# Nanobody design against a bacterial DUF433 domain-containing protein

Target sequence: MENSRITFDPARMRGQACIRNLRIPVATVVRCVASRMTMPEILAAYPELEEADIDAALQYAATLTEDRVIPLVQTPS

Starting nanobody: QVQLQESGGGLVMTGGSLRLSCAVSGRTSSIGSVAWFRQAPGKEREFVSGMKLKDGKTYSADSVKDRFTISRDKTKNTVYLQMNSLKPEDTAVYYCAAYEPREDDYSGYYTGKMYWGQGTQVTVSS

Predicted starting complex, target first:
């Protein structure tokens, strides 16, 4: 239920959501996926990460998009 | 500074095998993982296989994971790619890369450094 692999520590990375109290923000993992890195490639590039960390980061990021702050390209007239 | 030199490429028949080598030199104690990439003409470079040096865990692209094996000889600072059951679609320049992990900075970007070798050509003929 809860995403226990996502941590918030005010003393770490300015309180950004990070992976398991590592100095690796969720945003870093999301940017890797957005750059089309595959799961094996990310795991090879970040020795501290585990497969479940990547899943957790993506689930957390998906939850954030549910806030529905979607800017309109043009105001309705 | 870290330097990588690939070797072992060449021409091989479909179904054959090759072993590529990546010699890692320089300040190697900071390297956390080593990986192989490949690039065929007209295509984007793609990940092939990688290894975490601390625990030896390996990761491979789905297209090669039952045919290619990455391994390491600590005494020579050398990483190998054993390529078996080669197919014409494996034809590419193969690159070795090394990842030097770093802590992220406060901007939210992971700032690890990646070093690349010069590449070695592998050609698989019918």
């Amino acid at each position: 239920m809860e995403n226990s692999r996502i941590t918030f520590d005010p003393a770490r990375m300015r309180g950004q959501a990070c992976i398991r109290n590592l100095r690796i923000p969720v945003a870093t993992v999301v940017r890797c996926v957005a750059s089309r890195m595959t799961m094996p490639e990310i795991l090879a590039a970040y020795p501290e990460l585990e497969e479940a960390d990547i899943d957790a980061a993506l689930q957390y990021a998906a939850t954030l998009t549910e806030d529905r702050v979607i800017p309109l390209v043009q105001t309705p007239s | 500074q870290v330097q990588l030199q690939e070797s072992g490429g060449g021409l091989v028949m479909t179904g054959g095998s090759l072993r590529l080598s990546c010699a890692v030199s320089g300040r190697t104690s900071s390297i956390g993982s080593v990986a192989w990439f490949r690039q065929a003409p007209g295509k984007e470079r793609e990940f092939v296989s990688g290894m975490k040096l601390k625990d030896g865990k390996t990761y491979s692209a789905d297209s090669v994971k039952d045919r290619f094996t990455i391994s390491r000889d600590k005494t020579k600072n050398t990483v190998y790619l054993q390529m078996n059951s080669l197919k014409p679609e494996d034809t590419a320049v193969y690159y070795c890369a090394a990842y030097e992990p770093r802590e992220d900075d406060y901007s939210g970007y992971y700032t690890g450094k990646m070093y690349w070798g010069q590449g070695t050509q592998v050609t698989v003929s019918s």

The site on the target includes helical residues T28, R31, P40, E41 and L43 to A45, with loop residues M13, Q16, R23 to P25 and Y46 to E50. Numbering runs sequentially along each chain, without an antibody scheme. All structures and binding outcomes here are computed predictions, and none has been tested in an assay.

At the start, the binder's framework F37 and F47 and CDR2 Y59 cover the target's P40–A44 stretch. Binder S33 and K52 hydrogen-bond to the backbone of target A44, P47 and L49, while CDR3 reaches from target A45 across to R14, R23 and R31. Each round is compared with the parent, the best design so far. Edits always refer to the binder.

## 1. Y99→H

Y99→H is predicted to destabilize the complex. The CDR3 tyrosine rests against target A45, whereas the histidine variant cannot be placed reliably. A smaller, more polar ring may be a poor partner for alanine's methyl group.

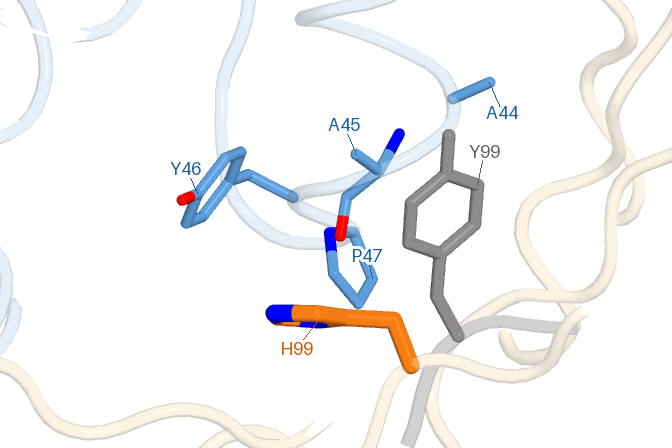
Y99→H near target A44, A45, Y46 and P47, with the old side chain gray, the new one orange and target residues blue. In every panel, a dashed line is a polar contact in that particular model; the description keeps to bonds found in a majority of the models.

## 2. Y99→F, Y109→L, G112→P

Together, Y99→F, Y109→L and G112→P are predicted to stabilize the complex, and this design becomes the parent. F99 extends its contact from target A45 to A44 and P47. L109 still lies against target R31 but lacks the tyrosine's hydrogen bond. P112 meets target Y46, where glycine had no lasting contact.

Elsewhere, binder S33, P101 and Y106 gain contacts with target P47, E48 and R14, respectively, and binder E103 loses its salt bridge to target R23. Better nonpolar coverage plausibly helps, though the edits share the credit.

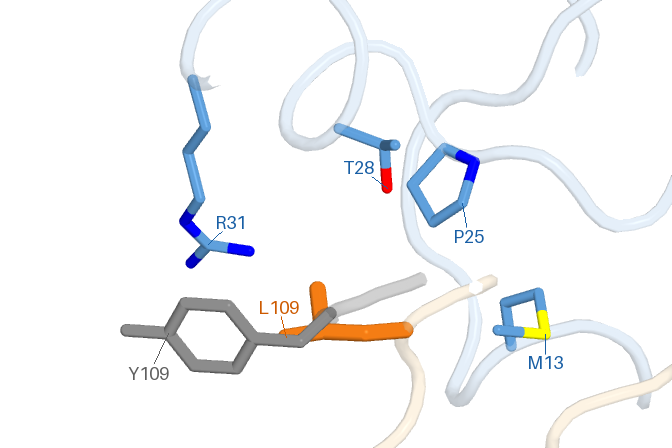
Y109→L among target M13, P25, T28 and R31.

## 3. G32→H

G32→H is predicted to destabilize the complex severely. The CDR1 glycine only grazes target P47, and histidine leaves no dependable binding arrangement. There may be little room here, or the loop may need glycine's backbone freedom.

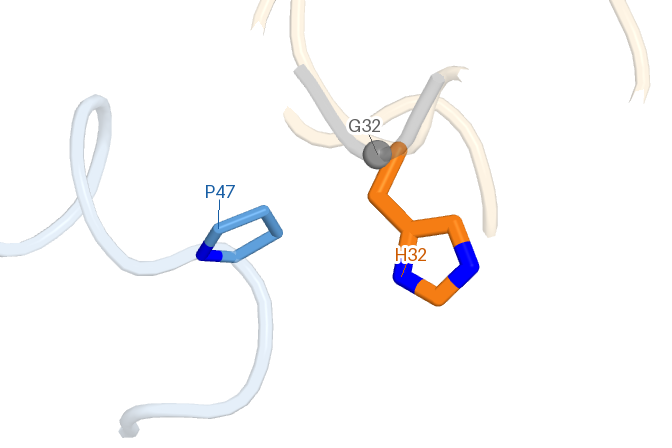
G32→H beside target P47.

## 4. S107→T

Predicted stability is essentially unchanged by S107→T, so the parent stays. Either CDR3 side chain merely brushes target R14. The backbone hydrogen bond from binder Y106 to R14 disappears at no evident cost.

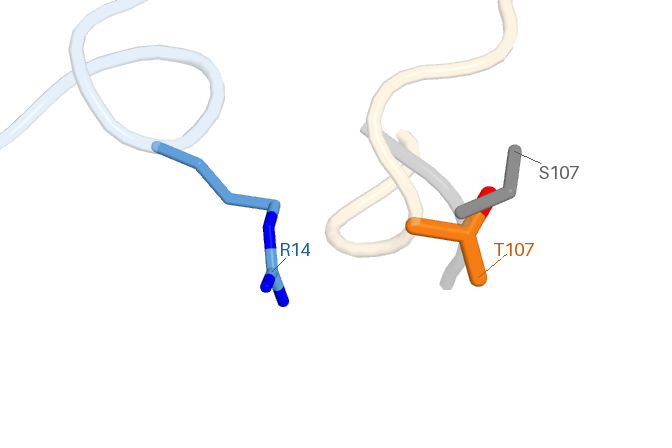
S107→T beside target R14.

## 5. Y59→L, P101→I

The pair Y59→L and P101→I is predicted to destabilize the complex. Tyrosine covers target P40 and L43, but the shorter leucine hardly reaches L43. In CDR3, position 101 trades target P47 and E48 for A45 and Y46.

The binder shifts, and its K52 gains a salt bridge to target E48 while losing its L43 contact and its bond to the P47 backbone. Either edit could be responsible.

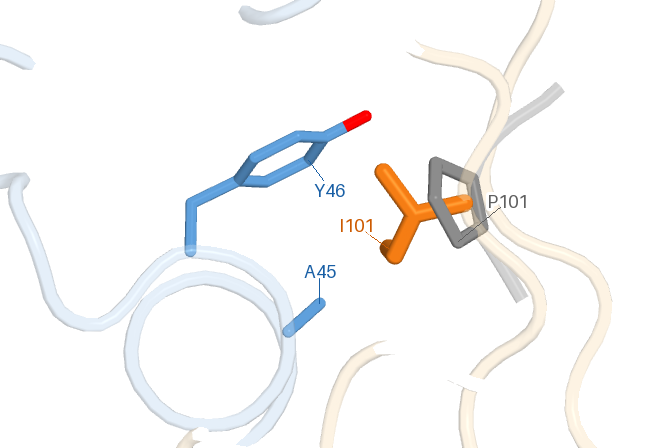
P101→I near target A45 and Y46, with the two binders superposed.

## 6. S107→T, Y110→G, M114→D

Combining S107→T, Y110→G and M114→D leaves predicted stability about level, and the parent is retained. CDR3 Y110 lies against target I24 and Y46 and hydrogen-bonds to E48; glycine here makes no consistent contact. Position 107 drifts from target R14 toward R23, and 114 stays off the interface.

Neighboring CDR3 contacts with target R14, Q16 and R31 also go. These interactions may be dispensable, or the edits may offset one another.

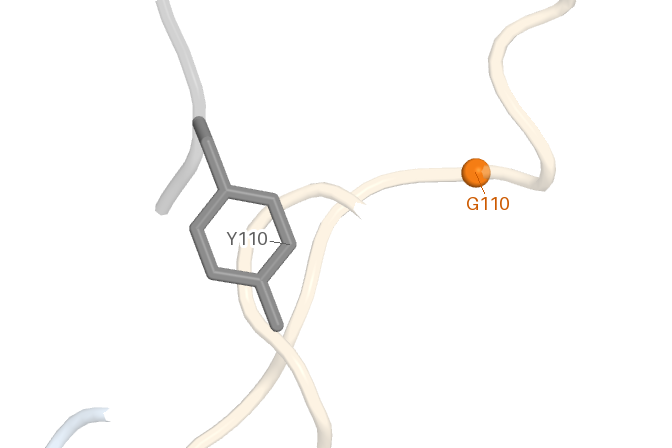
Y110→G on superposed binders, with no target residue near enough to draw.

## 7. K52→R

Although it keeps the charge, K52→R is predicted to destabilize the complex. The CDR2 lysine touches target L43 and hydrogen-bonds to the backbone of L43, Y46, P47 and L49. Arginine only leans on P47, and the binder moves, losing contacts that include binder F99 with target P47. Lysine's compact ammonium group probably fits this cluster of carbonyls better than a broad guanidinium.

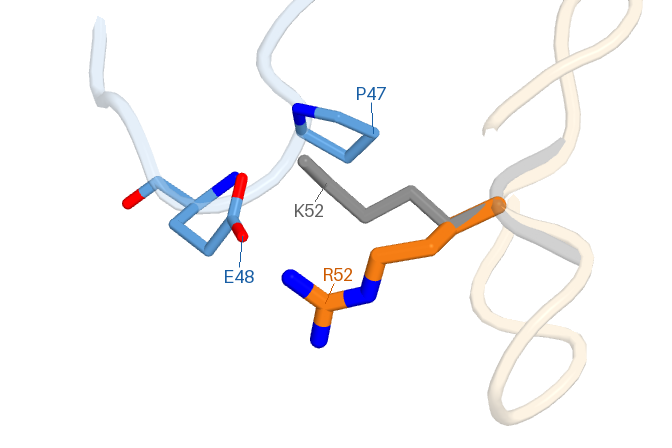
K52→R near target P47 and E48, with the two binders superposed.

## 8. K52→L, P101→D, Y110→V

A large destabilization is predicted for K52→L, P101→D and Y110→V, with no credible placement of the binder. Leucine cannot supply lysine's hydrogen bonds, aspartate brings negative charge toward target E48, and valine lacks tyrosine's reach across target I24 and Y46. Their separate costs are unknown.

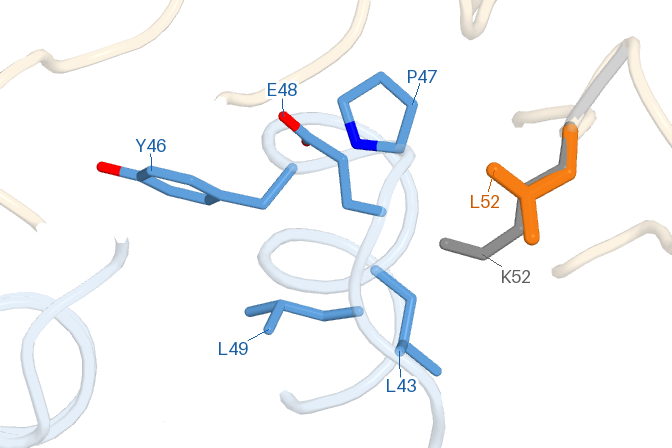
K52→L superposed on the parent complex, near target L43 and Y46 to L49.

## 9. S33→T

S33→T is predicted to destabilize the complex. The CDR1 serine hydrogen-bonds to the backbone of target A44 and touches P47, while threonine only skims A44 and A45. The binder shifts, with its F37 taking over target P40 and E41 from its F47. The added methyl likely crowds a close-fitting spot.

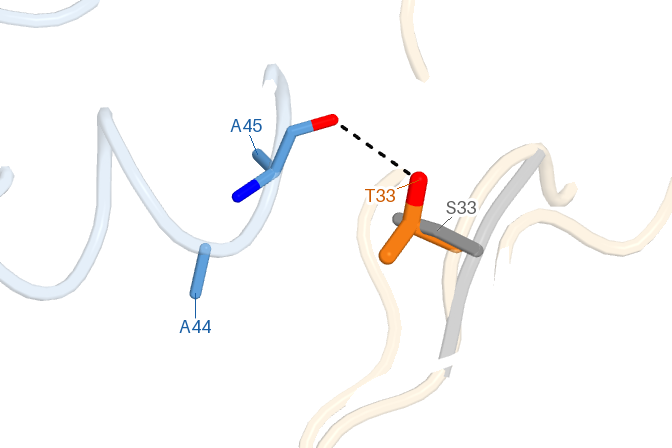
S33→T near target A44 and A45, with the two binders superposed.

## 10. G32→I, G108→Q, Y110→F

With G32→I, G108→Q and Y110→F, the complex is predicted to be strongly destabilized, and the binder's position becomes uncertain. Side chains replace the glycines that sit by target P47 and bond through the backbone to target Q16. Phenylalanine also lacks the hydroxyl for bonding to target E48. The result echoes round 3, but does not isolate position 32.

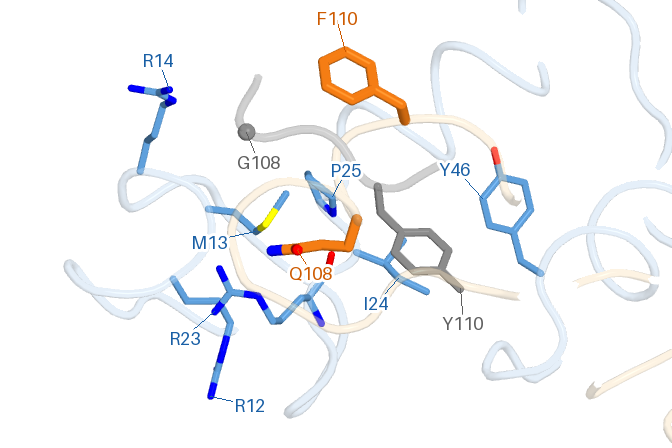
Y110→F and G108→Q superposed on the parent complex, near target R12 to R14, R23 to P25 and Y46.

## 11. E103→G, S107→K

E103→G with S107→K is predicted to stabilize the complex, giving a new parent. Before and after, these CDR3 positions make only glancing contact with target R23 and R14, respectively. Binder K52, Y106 and L109 even lose interactions with target P47, R14 and R31. The contacts do not explain the gain, which might reflect loop shape or overall charge.

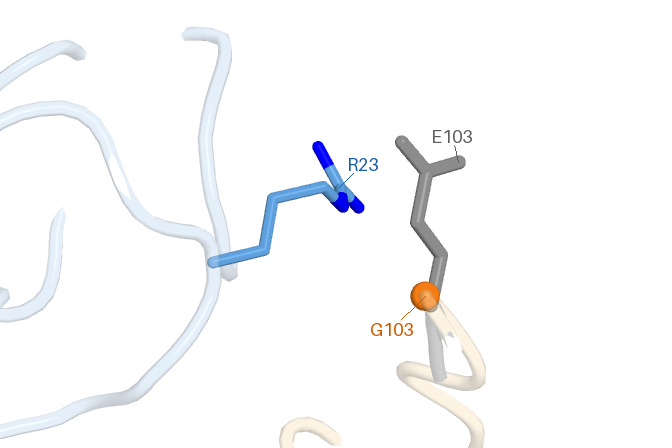
E103→G beside target R23.

## 12. Y59→H, F99→Q, P112→A

Y59→H, F99→Q and P112→A are jointly predicted to destabilize the complex greatly, leaving no trustworthy arrangement. The original rings cover target P40 and L43, A45, and Y46, respectively. Each replacement is smaller or more polar, so lost nonpolar contact is a likely shared cause.

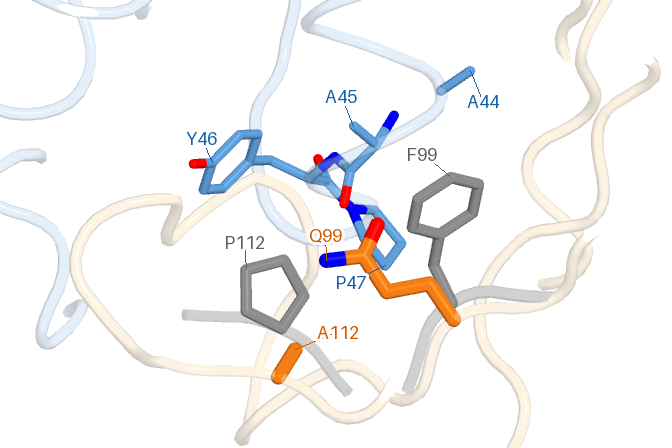
F99→Q and P112→A superposed on the parent complex, near target A44 to P47.

## 13. F99→W, D105→Y, Y110→K

The prediction for F99→W, D105→Y and Y110→K is a marked destabilization. W99 touches target A44 as well as A45. CDR3 D105 gives up its target M13 contact and R23 salt bridge; Y105 instead bonds backbone to backbone with R23 and lies against target I24 and Y46. K110 retains only a faint contact with Y46. The new contacts evidently do not compensate, and no single edit can be blamed.

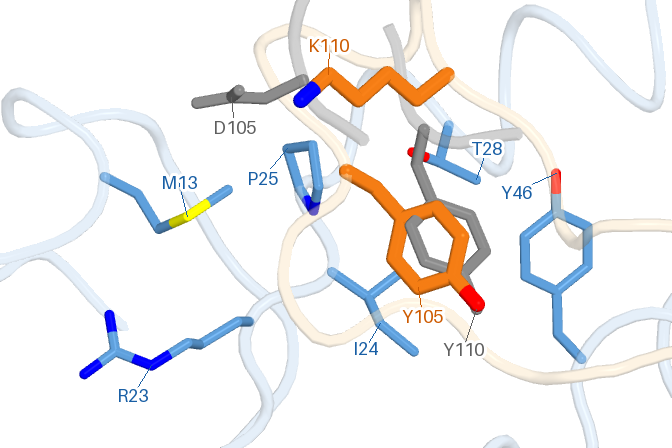
D105→Y and Y110→K on superposed binders, near target M13, R23 to P25, T28 and Y46.

## 14. G32→E, Y110→T

G32→E plus Y110→T is predicted to destabilize the complex. The binder adopts a different orientation. E32 has no stable partner, and T110 exchanges target I24, Y46 and E48 for a light touch on R31. Replacing G32 again accompanies a setback, though threonine may contribute.

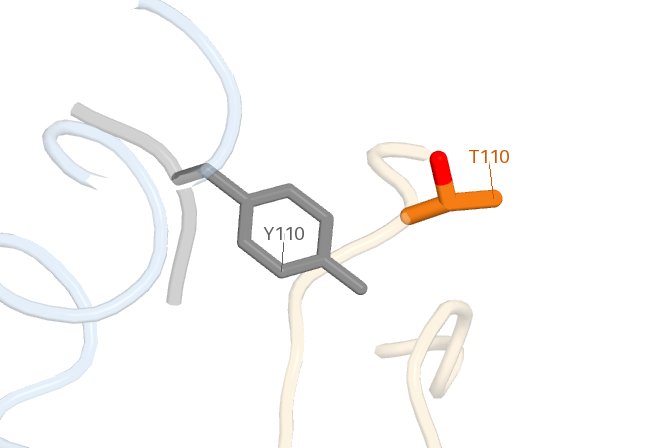
Y110→T on superposed binders, with no target residue near enough to draw.

## 15. F99→Y

Restoring tyrosine with F99→Y is predicted to destabilize the complex. The ring keeps target A45 and adds A44, and binder L109 regains target R31, so lost contacts are not the explanation. The hydroxyl may be costly to accommodate on this nonpolar patch. This suggests that F99 contributed to the gain in round 2.

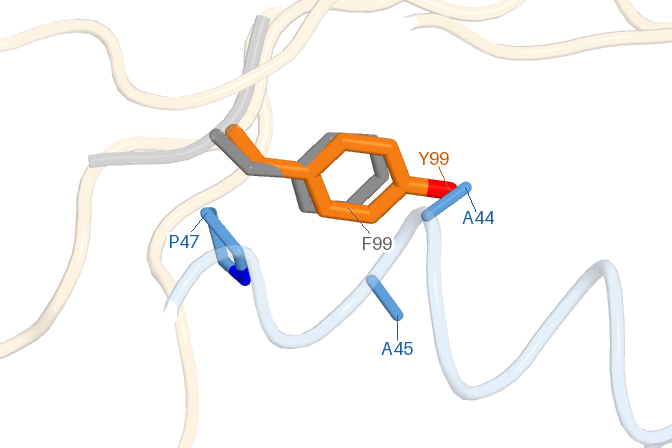
F99→Y near target A44, A45 and P47.

## 16. Y110→G

On its own, Y110→G is predicted to stabilize the complex and is carried forward. Tyrosine's contacts with target I24, Y46 and E48 give way to light contact with M13, R23 to P25 and Y46. Binder L109 gains a backbone hydrogen bond to target T28, and binder T111 gains a hydrogen bond to target Y46.

Removing the side chain may let CDR3 settle closer. Round 6 included the same edit without a net gain, but had a different parent and accompanying edits.

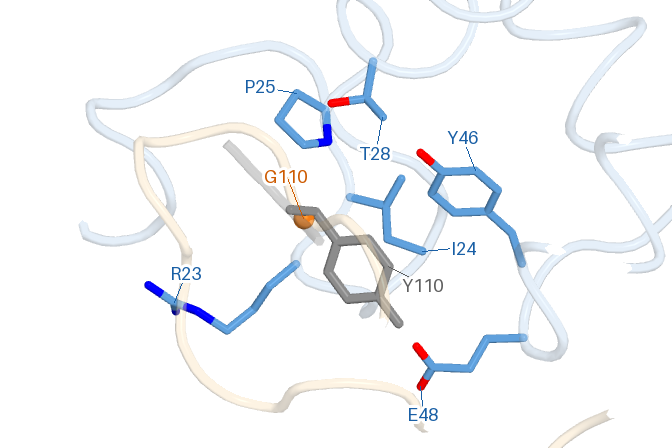
Y110→G near target R23 to P25, T28, Y46 and E48.

## The best design and what the target favors

The round 16 design is the best overall, carrying Y99→F, E103→G, S107→K, Y109→L, Y110→G and G112→P, all in CDR3. Its complex is predicted to be far more stable than the starting one, with moderate confidence in the interface.

Final nanobody: QVQLQESGGGLVMTGGSLRLSCAVSGRTSSIGSVAWFRQAPGKEREFVSGMKLKDGKTYSADSVKDRFTISRDKTKNTVYLQMNSLKPEDTAVYYCAAFEPRGDDYKGLGTPKMYWGQGTQVTVSS

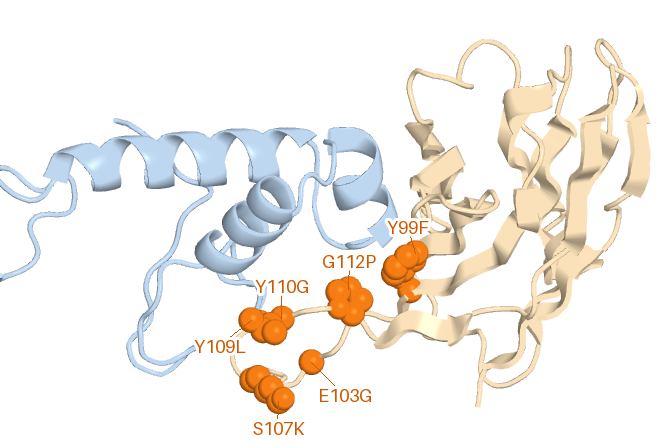
The final complex, with the target pale blue, the binder pale orange and side chains that differ from the start as orange spheres.

The predictions favor nonpolar rings over the target's P40–P47 stretch: binder F47 and Y59 around P40, F99 on A45 and P47, P101 on P47 and E48, and P112 on Y46. Of these, only position 99 is tested alone, and phenylalanine is preferred. The target's backbone at A44 and L49 suits the small hydroxyl of binder S33 and the slender lysine at 52.

In CDR3, the predictions favor glycine at 110, with binder L109 and T111 hydrogen-bonding to target T28 and Y46, and binder D105 resting on target M13. Position 107 appears tolerant. They disfavor side chains at binder 32, polar groups at 99, and even the conservative edits S33→T and K52→R.